Interviewer: The target is acyl carrier protein from Pseudomonadota: MSTTETLVRDFIATTFPSEDGSDHPADASLLEGGVIDSIGVLTLVTWIEEAFGFTVEDEDVLPENLDSIASIVAYIDRKQYEAGQAA

The starting nanobody, numbered sequentially along its chain, is: QVQLVESGGGLVQAGGSLRLSCAASGSISSTNVMGWYRQAPGKQRELVAAINRGGIAIYADSVKGRFTISRDNAKNTVYLQMNSLKPGDTAVYYCNLAVLVGGRLEHYWGQGTQVTVSS

The two are predicted to dock like this:
């Protein structure tokens, strides 16, 4: 499991705890699963900016980037790669 | 010990405008979302708009294009500009702060301010 995935999983588990403590499948929808709501998405975006040091743009706030652990990890990895290439 | 102080509600004619303000004080972590919910008599409290520190905002479909949320991070203050008000916007409006406390997302609420839109 990547360092990025570990951090994302820890954040979701801590911030949006479930009673049964179950792991979420990486490709499962967080919104449809009831794990997060709209406020949760904004909280996640804010945390991503703080934890990984890049700005999340309005145009990136989309389910394809943010609605599963796999999507979130891929988004973060892509943005960090792009930041390294701009140097 | 977070405190939220709301202002700006009142009575207004349909088509009119109001601006709500809410100032947050106390120890507030950097991972926070401020916003507005409303509750009409006999209805559930519903999200109206929310905004993060970076200015990313979300709106309920019923208010898009009419309401604008903004914030002043230096003052920890959130604003809701409400234009083209309709009688259906009549509700108690609650300021909300969603913030990480001990890693959990906690919600803090203001006392509410009445907005009444007359036809």
């Amino acid at each position: 499991m990547s360092t990025t995935e570990t951090l994302v999983r820890d954040f979701i588990a801590t911030t949006f705890p479930s009673e049964d403590g179950s792991d979420h499948p990486a490709d499962a929808s967080l919104l449809e699963g009831g794990v997060i709501d709209s406020i949760g998405v904004l909280t996640l975006v804010t945390w991503i900016e703080e934890a990984f040091g890049f700005t999340v743009e309005d145009e990136d706030v989309l389910p394809e980037n943010l609605d599963s652990i796999a999507s979130i990890v891929a988004y973060i990895d892509r943005k960090q790669y792009e930041a390294g290439q701009a140097a | 010990q977070v405190q939220l102080v709301e202002s700006g509600g009142g009575l207004v004619q349909a088509g009119g405008s109001l601006r709500l303000s809410c100032a947050a004080s106390g120890s507030i972590s950097s991972t926070n979302v401020m916003g507005w919910y409303r509750q009409a008599p006999g209805k559930q409290r519903e999200l109206v708009a929310a905004i993060n520190r970076g200015g990313i905002a979300i709106y309920a479909d019923s208010v898009k294009g009419r309401f604008t949320i903004s914030r002043d991070n230096a003052k920890n203050t959130v604003y809701l500009q409400m234009n083209s008000l309709k009688p259906g916007d009549t509700a108690v409006y609650y300021c909300n702060l969603a913030v990480l406390v001990g890693g959990r997302l906690e919600h803090y609420w203001g006392q509410g301010t009445q907005v009444t839109v007359s036809s």

Designer: Every structure and binding effect discussed here is computed, not measured.

Interviewer: Is changing the binder's threonine 31 to serine, isoleucine 56 to valine and leucine 105 to threonine predicted to be an improvement?

Designer: No, a step backward. Originally, Thr31 rests on target Thr46 and Trp47, Ile56 on target Leu42, Val56 and Val61, and Leu105 on target Thr43. Smaller side chains may lose that packing, but the new pose is too uncertain to tell.

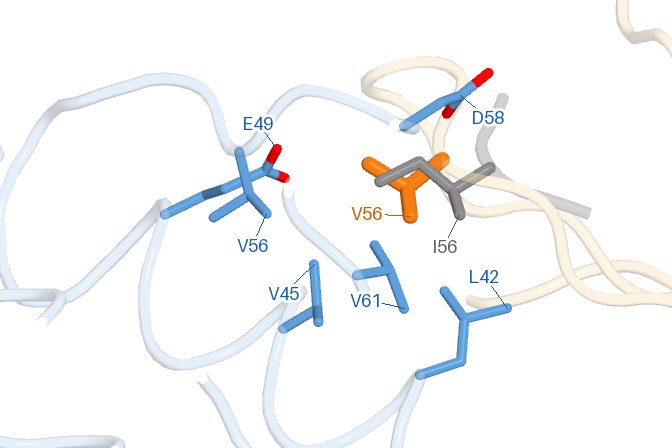
Isoleucine 56 to valine, old side chain gray and new orange, with target residues including Leu42 and Val61 in blue. Throughout, dashed lines are the polar contacts of just the one model drawn; the description keeps to bonds found in a majority of the models.

Interviewer: Are threonine 31 to isoleucine, glycine 54 to arginine and isoleucine 56 to leucine an upgrade?

Designer: Yes, a large predicted upgrade, and this becomes the working design. In CDR2, where glycine had no stable contact, Arg54 forms salt bridges with target Glu49 and Asp58 and a hydrogen bond to the target's Val56 backbone. Leu56 lies against target Leu42, Val45 and Asp58, while Ile31 in CDR1 adds target Glu50. A positive charge plausibly suits this acidic patch, though the three substitutions share the credit.

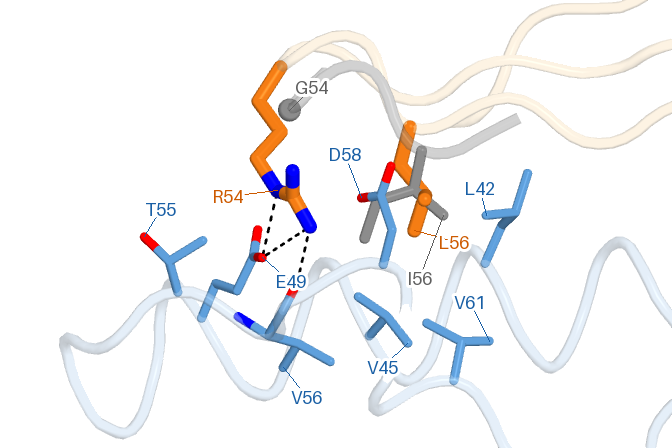
Isoleucine 56 to leucine and glycine 54 to arginine, near target Leu42, Glu49 and Asp58.

Interviewer: Would you expect serine 30 to threonine, asparagine 32 to arginine and arginine 104 to leucine to help engagement?

Designer: No, they should hinder it badly. Leu104 in CDR3 settles on target Pro17, but Arg32 only grazes target Thr46. The binder loses hydrogen bonds from position 30 to target Glu50 and from Gly103 to the target's Thr15 backbone. No single substitution can be blamed.

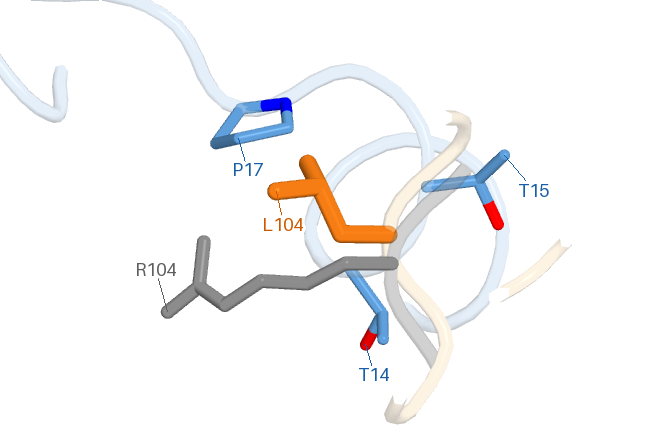
Arginine 104 to leucine, near target Thr14, Thr15 and Pro17.

Interviewer: With valine 99 to threonine and histidine 107 to aspartate, is predicted binding better, worse or the same?

Designer: About the same, so the working design stays. Neither new residue holds a target contact, and His107's light touch on target Ile39 disappears. Nearby, binder Arg104 and Leu105 gain contacts while Leu100 loosens.

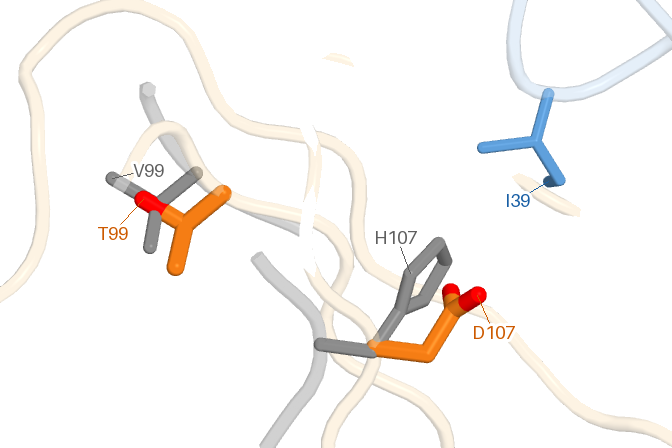
Histidine 107 to aspartate and valine 99 to threonine, with target Ile39.

Interviewer: Do leucine 56 to arginine and arginine 104 to isoleucine bring stronger binding?

Designer: No, predicted binding weakens sharply. Arg56 bonds to target Glu49, Asp58 and Val56, but binder Arg54 loses its bonds to the latter two, suggesting that the arginines compete. Ile104 only brushes target Thr14, and binder Gly103 loses its bond to the target backbone.

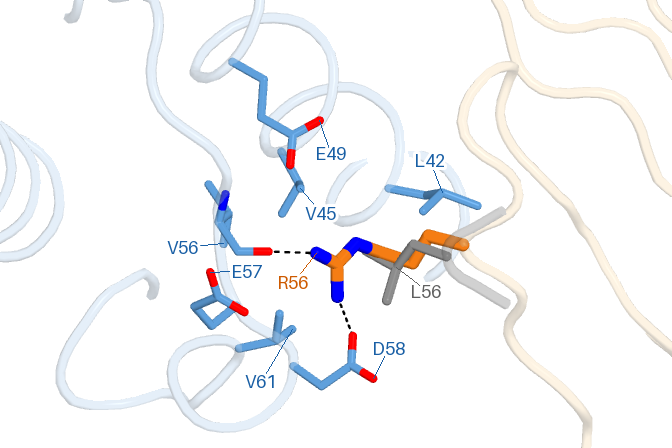
Leucine 56 to arginine, near target Glu49, Val56 and Asp58.

Interviewer: Tell me what isoleucine 58 to phenylalanine and arginine 104 to threonine do to affinity.

Designer: They leave predicted affinity about unchanged and are not kept. Phe58 retains target Ser38 but loses Leu42, and Thr104 hardly reaches the target. Binder Gly103 again loses its bond to the target backbone, so that loss alone seems insufficient to explain the earlier setbacks.

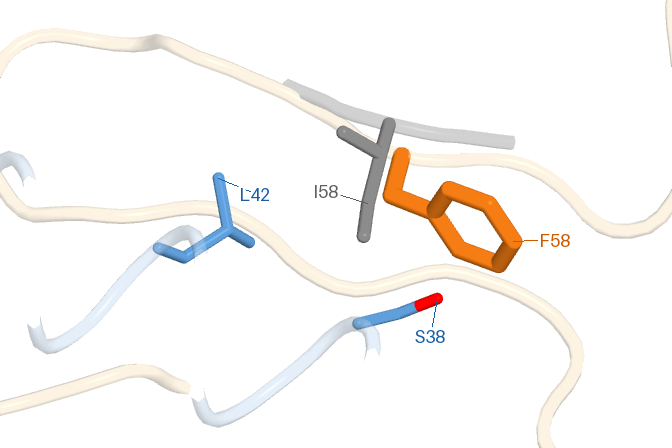
Isoleucine 58 to phenylalanine, near target Ser38 and Leu42.

Interviewer: Are glycine 102 to glutamate and histidine 107 to phenylalanine a predicted improvement?

Designer: No, a step backward. Position 102 still has no lasting contact and 107 still skims target Ile39, so the contacts don't explain it. An added negative charge might be unwelcome near this acidic target.

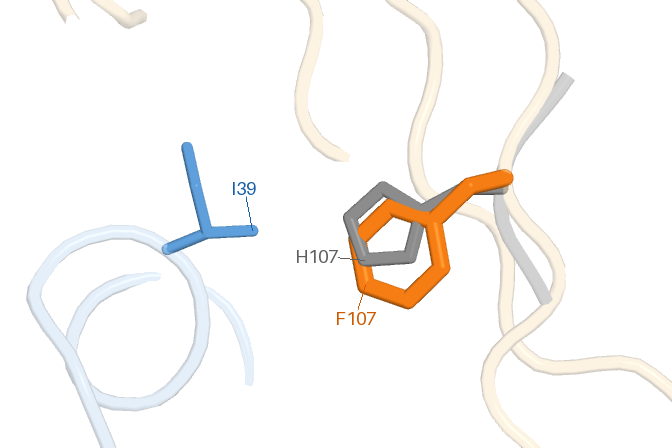
Histidine 107 to phenylalanine, near target Ile39.

Interviewer: Is serine 30 to aspartate, with leucine 56 to arginine, an upgrade?

Designer: No, a predicted downgrade. Asp30 gives up serine's hydrogen bond to target Glu50, perhaps through charge repulsion, and binder Ile31 also leaves that glutamate. Arg56 again takes over binder Arg54's bonds to target Val56 and Asp58.

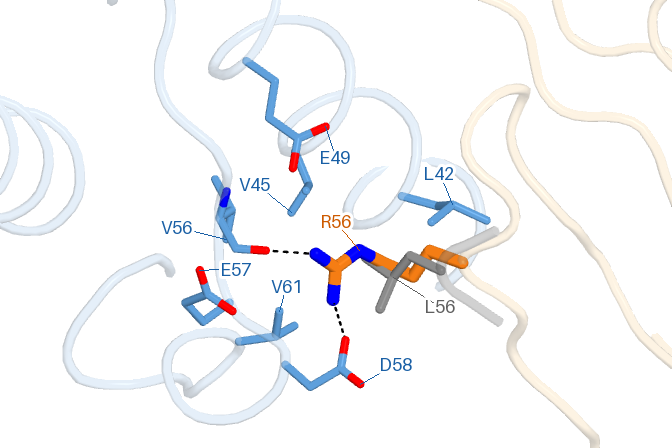
Leucine 56 to arginine, with target Leu42, Val56 and Asp58.

Interviewer: Would you expect valine 99 to threonine alone to help?

Designer: Yes, it should help, and it joins the working design. Thr99 makes no stable target contact, so it may act through the shape of CDR3. Binder Arg104 gains target Pro17, and Leu105 gains target Thr43 and a backbone bond with target Thr15, although binder Leu100 eases off that threonine. By inference, aspartate 107 cancels this benefit in the earlier pairing.

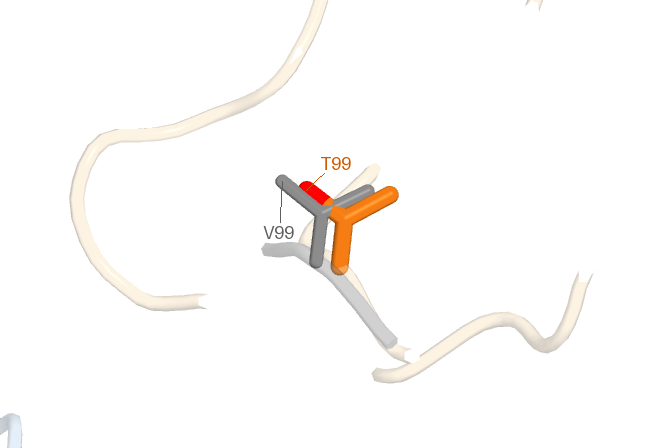
Valine 99 to threonine, with no target residue near enough to draw.

Interviewer: Is the design with arginine 54 to lysine and glycine 103 to methionine better, worse or the same?

Designer: Much worse, by prediction. Lys54 keeps the charge but loses the salt bridges and backbone bond, perhaps because it lacks arginine's broad, branched hydrogen-bonding tip. Met103 leans on target Thr14 but gives up glycine's hydrogen bonds to target Thr15. Either change could be responsible.

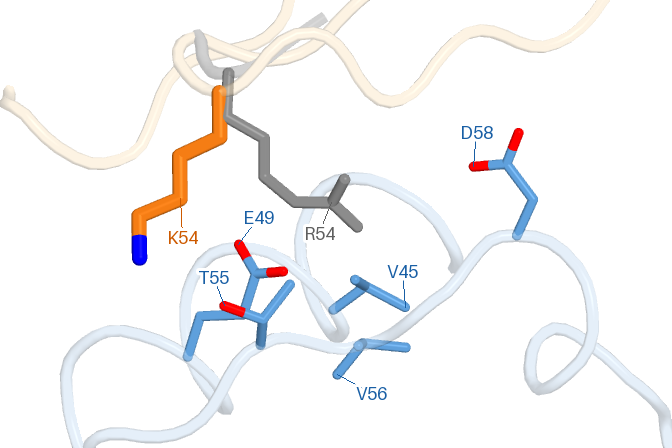
Arginine 54 to lysine, near target Glu49, Thr55 and Asp58.

Interviewer: Does leucine 100 to arginine strengthen binding?

Designer: No, modelled binding roughly matches the working design, so leucine stays. Where leucine only grazes target Thr15, arginine lies against target Phe11 and Thr15 and hydrogen-bonds to Thr14 and Thr15. The cost of immobilizing a long, charged side chain may offset those gains.

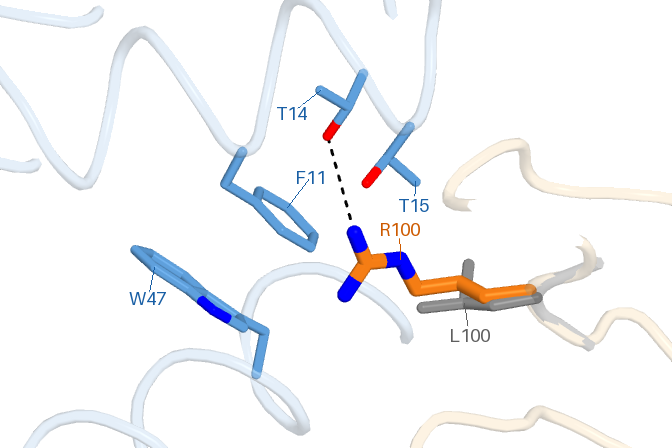
Leucine 100 to arginine, near target Phe11, Thr14 and Thr15.

Interviewer: What do isoleucine 31 to tyrosine, asparagine 52 to histidine and leucine 105 to tyrosine do to affinity?

Designer: They lower predicted affinity greatly. Tyr31 leaves target Trp47, while Tyr105 reaches it but loses the backbone bond to target Thr15. His52 trades a hydrogen bond with target Thr46 for contact with Leu42. Binder Ser30, Arg54 and Leu56 lose contacts as others appear, suggesting that the bulky rings shift the whole fit.

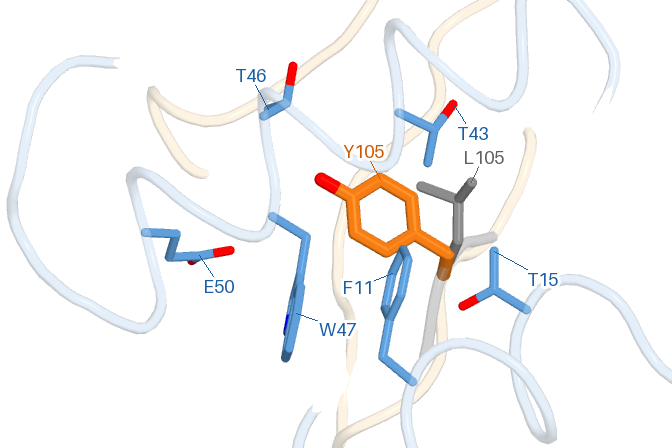
Leucine 105 to tyrosine, the old binder overlaid on the new pose, near target Phe11, Thr43 and Trp47.

Interviewer: Are asparagine 52 to threonine and arginine 104 to lysine predicted to improve things?

Designer: Yes, an improvement, and both enter the working design. Thr52 exchanges the hydrogen bond to target Thr46 for packing against target Leu42, which binder Leu56 also engages. Lys104 keeps target Pro17. Threonine's small, partly nonpolar side chain may suit this spot, but neither substitution is tested alone.

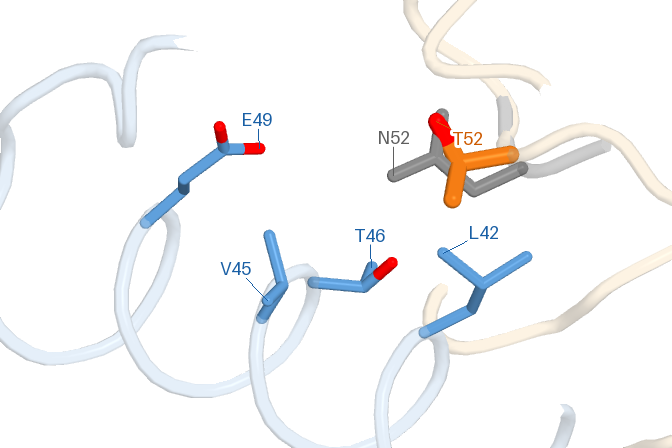
Asparagine 52 to threonine, near target Leu42 and Thr46.

Interviewer: Is glycine 103 to valine an upgrade?

Designer: No, a computed downgrade. Valine touches target Thr14 and keeps a hydrogen bond to target Thr15, but the backbone-to-backbone pairing goes, and binder Lys104 leaves target Pro17. Like methionine, valine may resist a loop shape that glycine adopts easily.

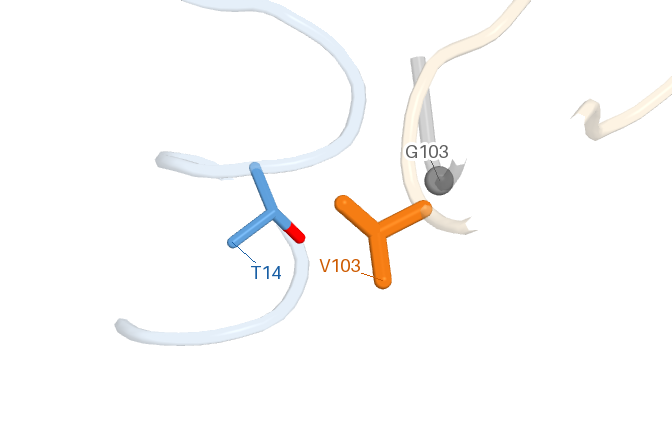
Glycine 103 to valine, near target Thr14.

Interviewer: Would you expect leucine 56 to asparagine and lysine 104 to arginine to help engagement?

Designer: No, they should hinder it. Asn56 hydrogen-bonds to target Asp58 but abandons target Leu42, Val45 and Val61, and binder Arg54 loses its bridge to that aspartate. Position 104 still meets target Pro17. Lost hydrophobic packing is a plausible cause, though not isolated.

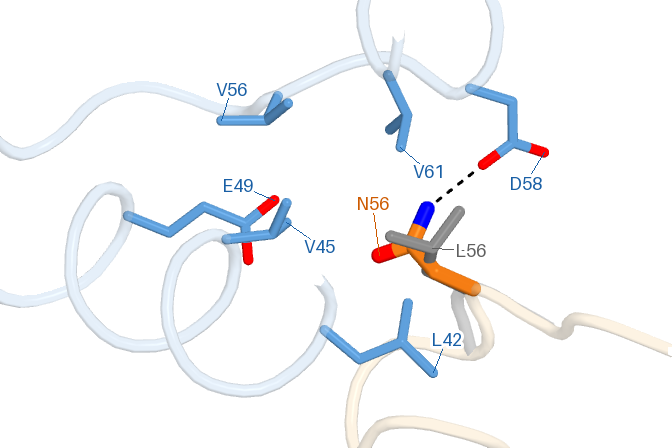
Leucine 56 to asparagine, near target Leu42, Val45, Asp58 and Val61.

Interviewer: And arginine 54 to glycine, lysine 104 to arginine and leucine 105 to phenylalanine: better, worse or the same?

Designer: Far worse in predicted binding. Gly54 holds none of arginine's contacts, and Arg104 only skims the target. Phe105 spreads onto target Ile39 but loses the backbone bond with target Thr15. Both CDR2 and CDR3 lose bonds, so both may contribute.

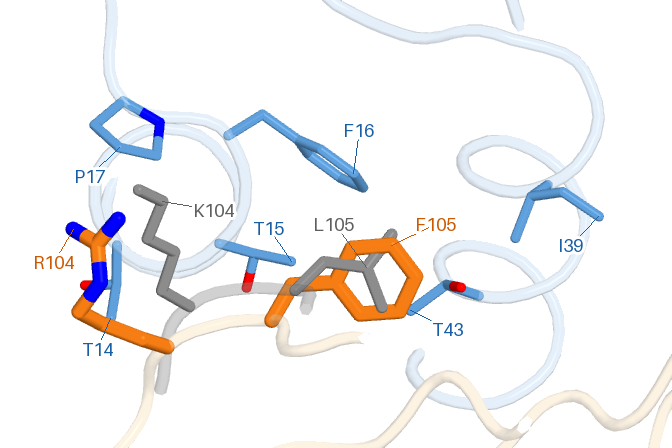
Leucine 105 to phenylalanine and lysine 104 to arginine, near target Thr15, Phe16, Pro17 and Ile39.

Interviewer: Which design is best overall?

Designer: The working design carrying Ile31, Thr52, Arg54, Leu56, Thr99 and Lys104. It is predicted to bind far better than the start, with a confidently modelled interface: QVQLVESGGGLVQAGGSLRLSCAASGSISSINVMGWYRQAPGKQRELVAAITRRGLAIYADSVKGRFTISRDNAKNTVYLQMNSLKPGDTAVYYCNLATLVGGKLEHYWGQGTQVTVSS

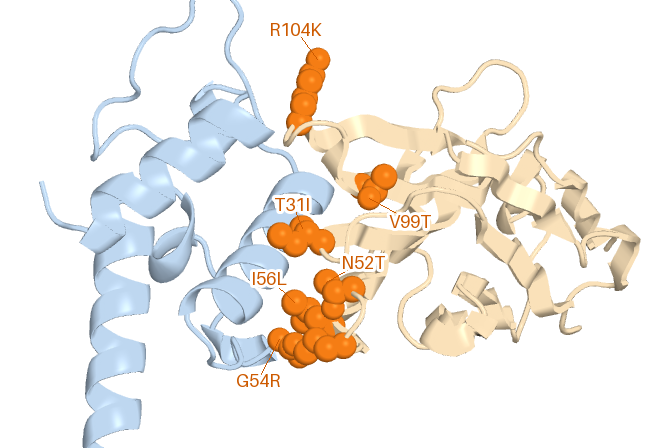
The final complex, target pale blue and binder pale orange, with substituted side chains as orange spheres.

Interviewer: What does this target want from a binder?

Designer: At the target's acidic patch, the predictions favor Arg54 bridging target Glu49 and Asp58, with Ser30 and Arg53 meeting target Glu50. They favor modest, largely nonpolar side chains on the target's helices: Thr52, Leu56 and Ile58 around target Leu42, Val33 and Leu47 on target Ile39, and Ile31 on target Thr46 and Trp47. In CDR3, they favor Gly103 and Leu105 pairing with the target's Thr15 backbone, apparently supported by Thr99.

They disfavor replacing binder Gly103 with something larger. Judging from combined substitutions, they also disfavor losing Arg54, a competing arginine or polar asparagine at 56, several bulky rings at once, and added acidic residues.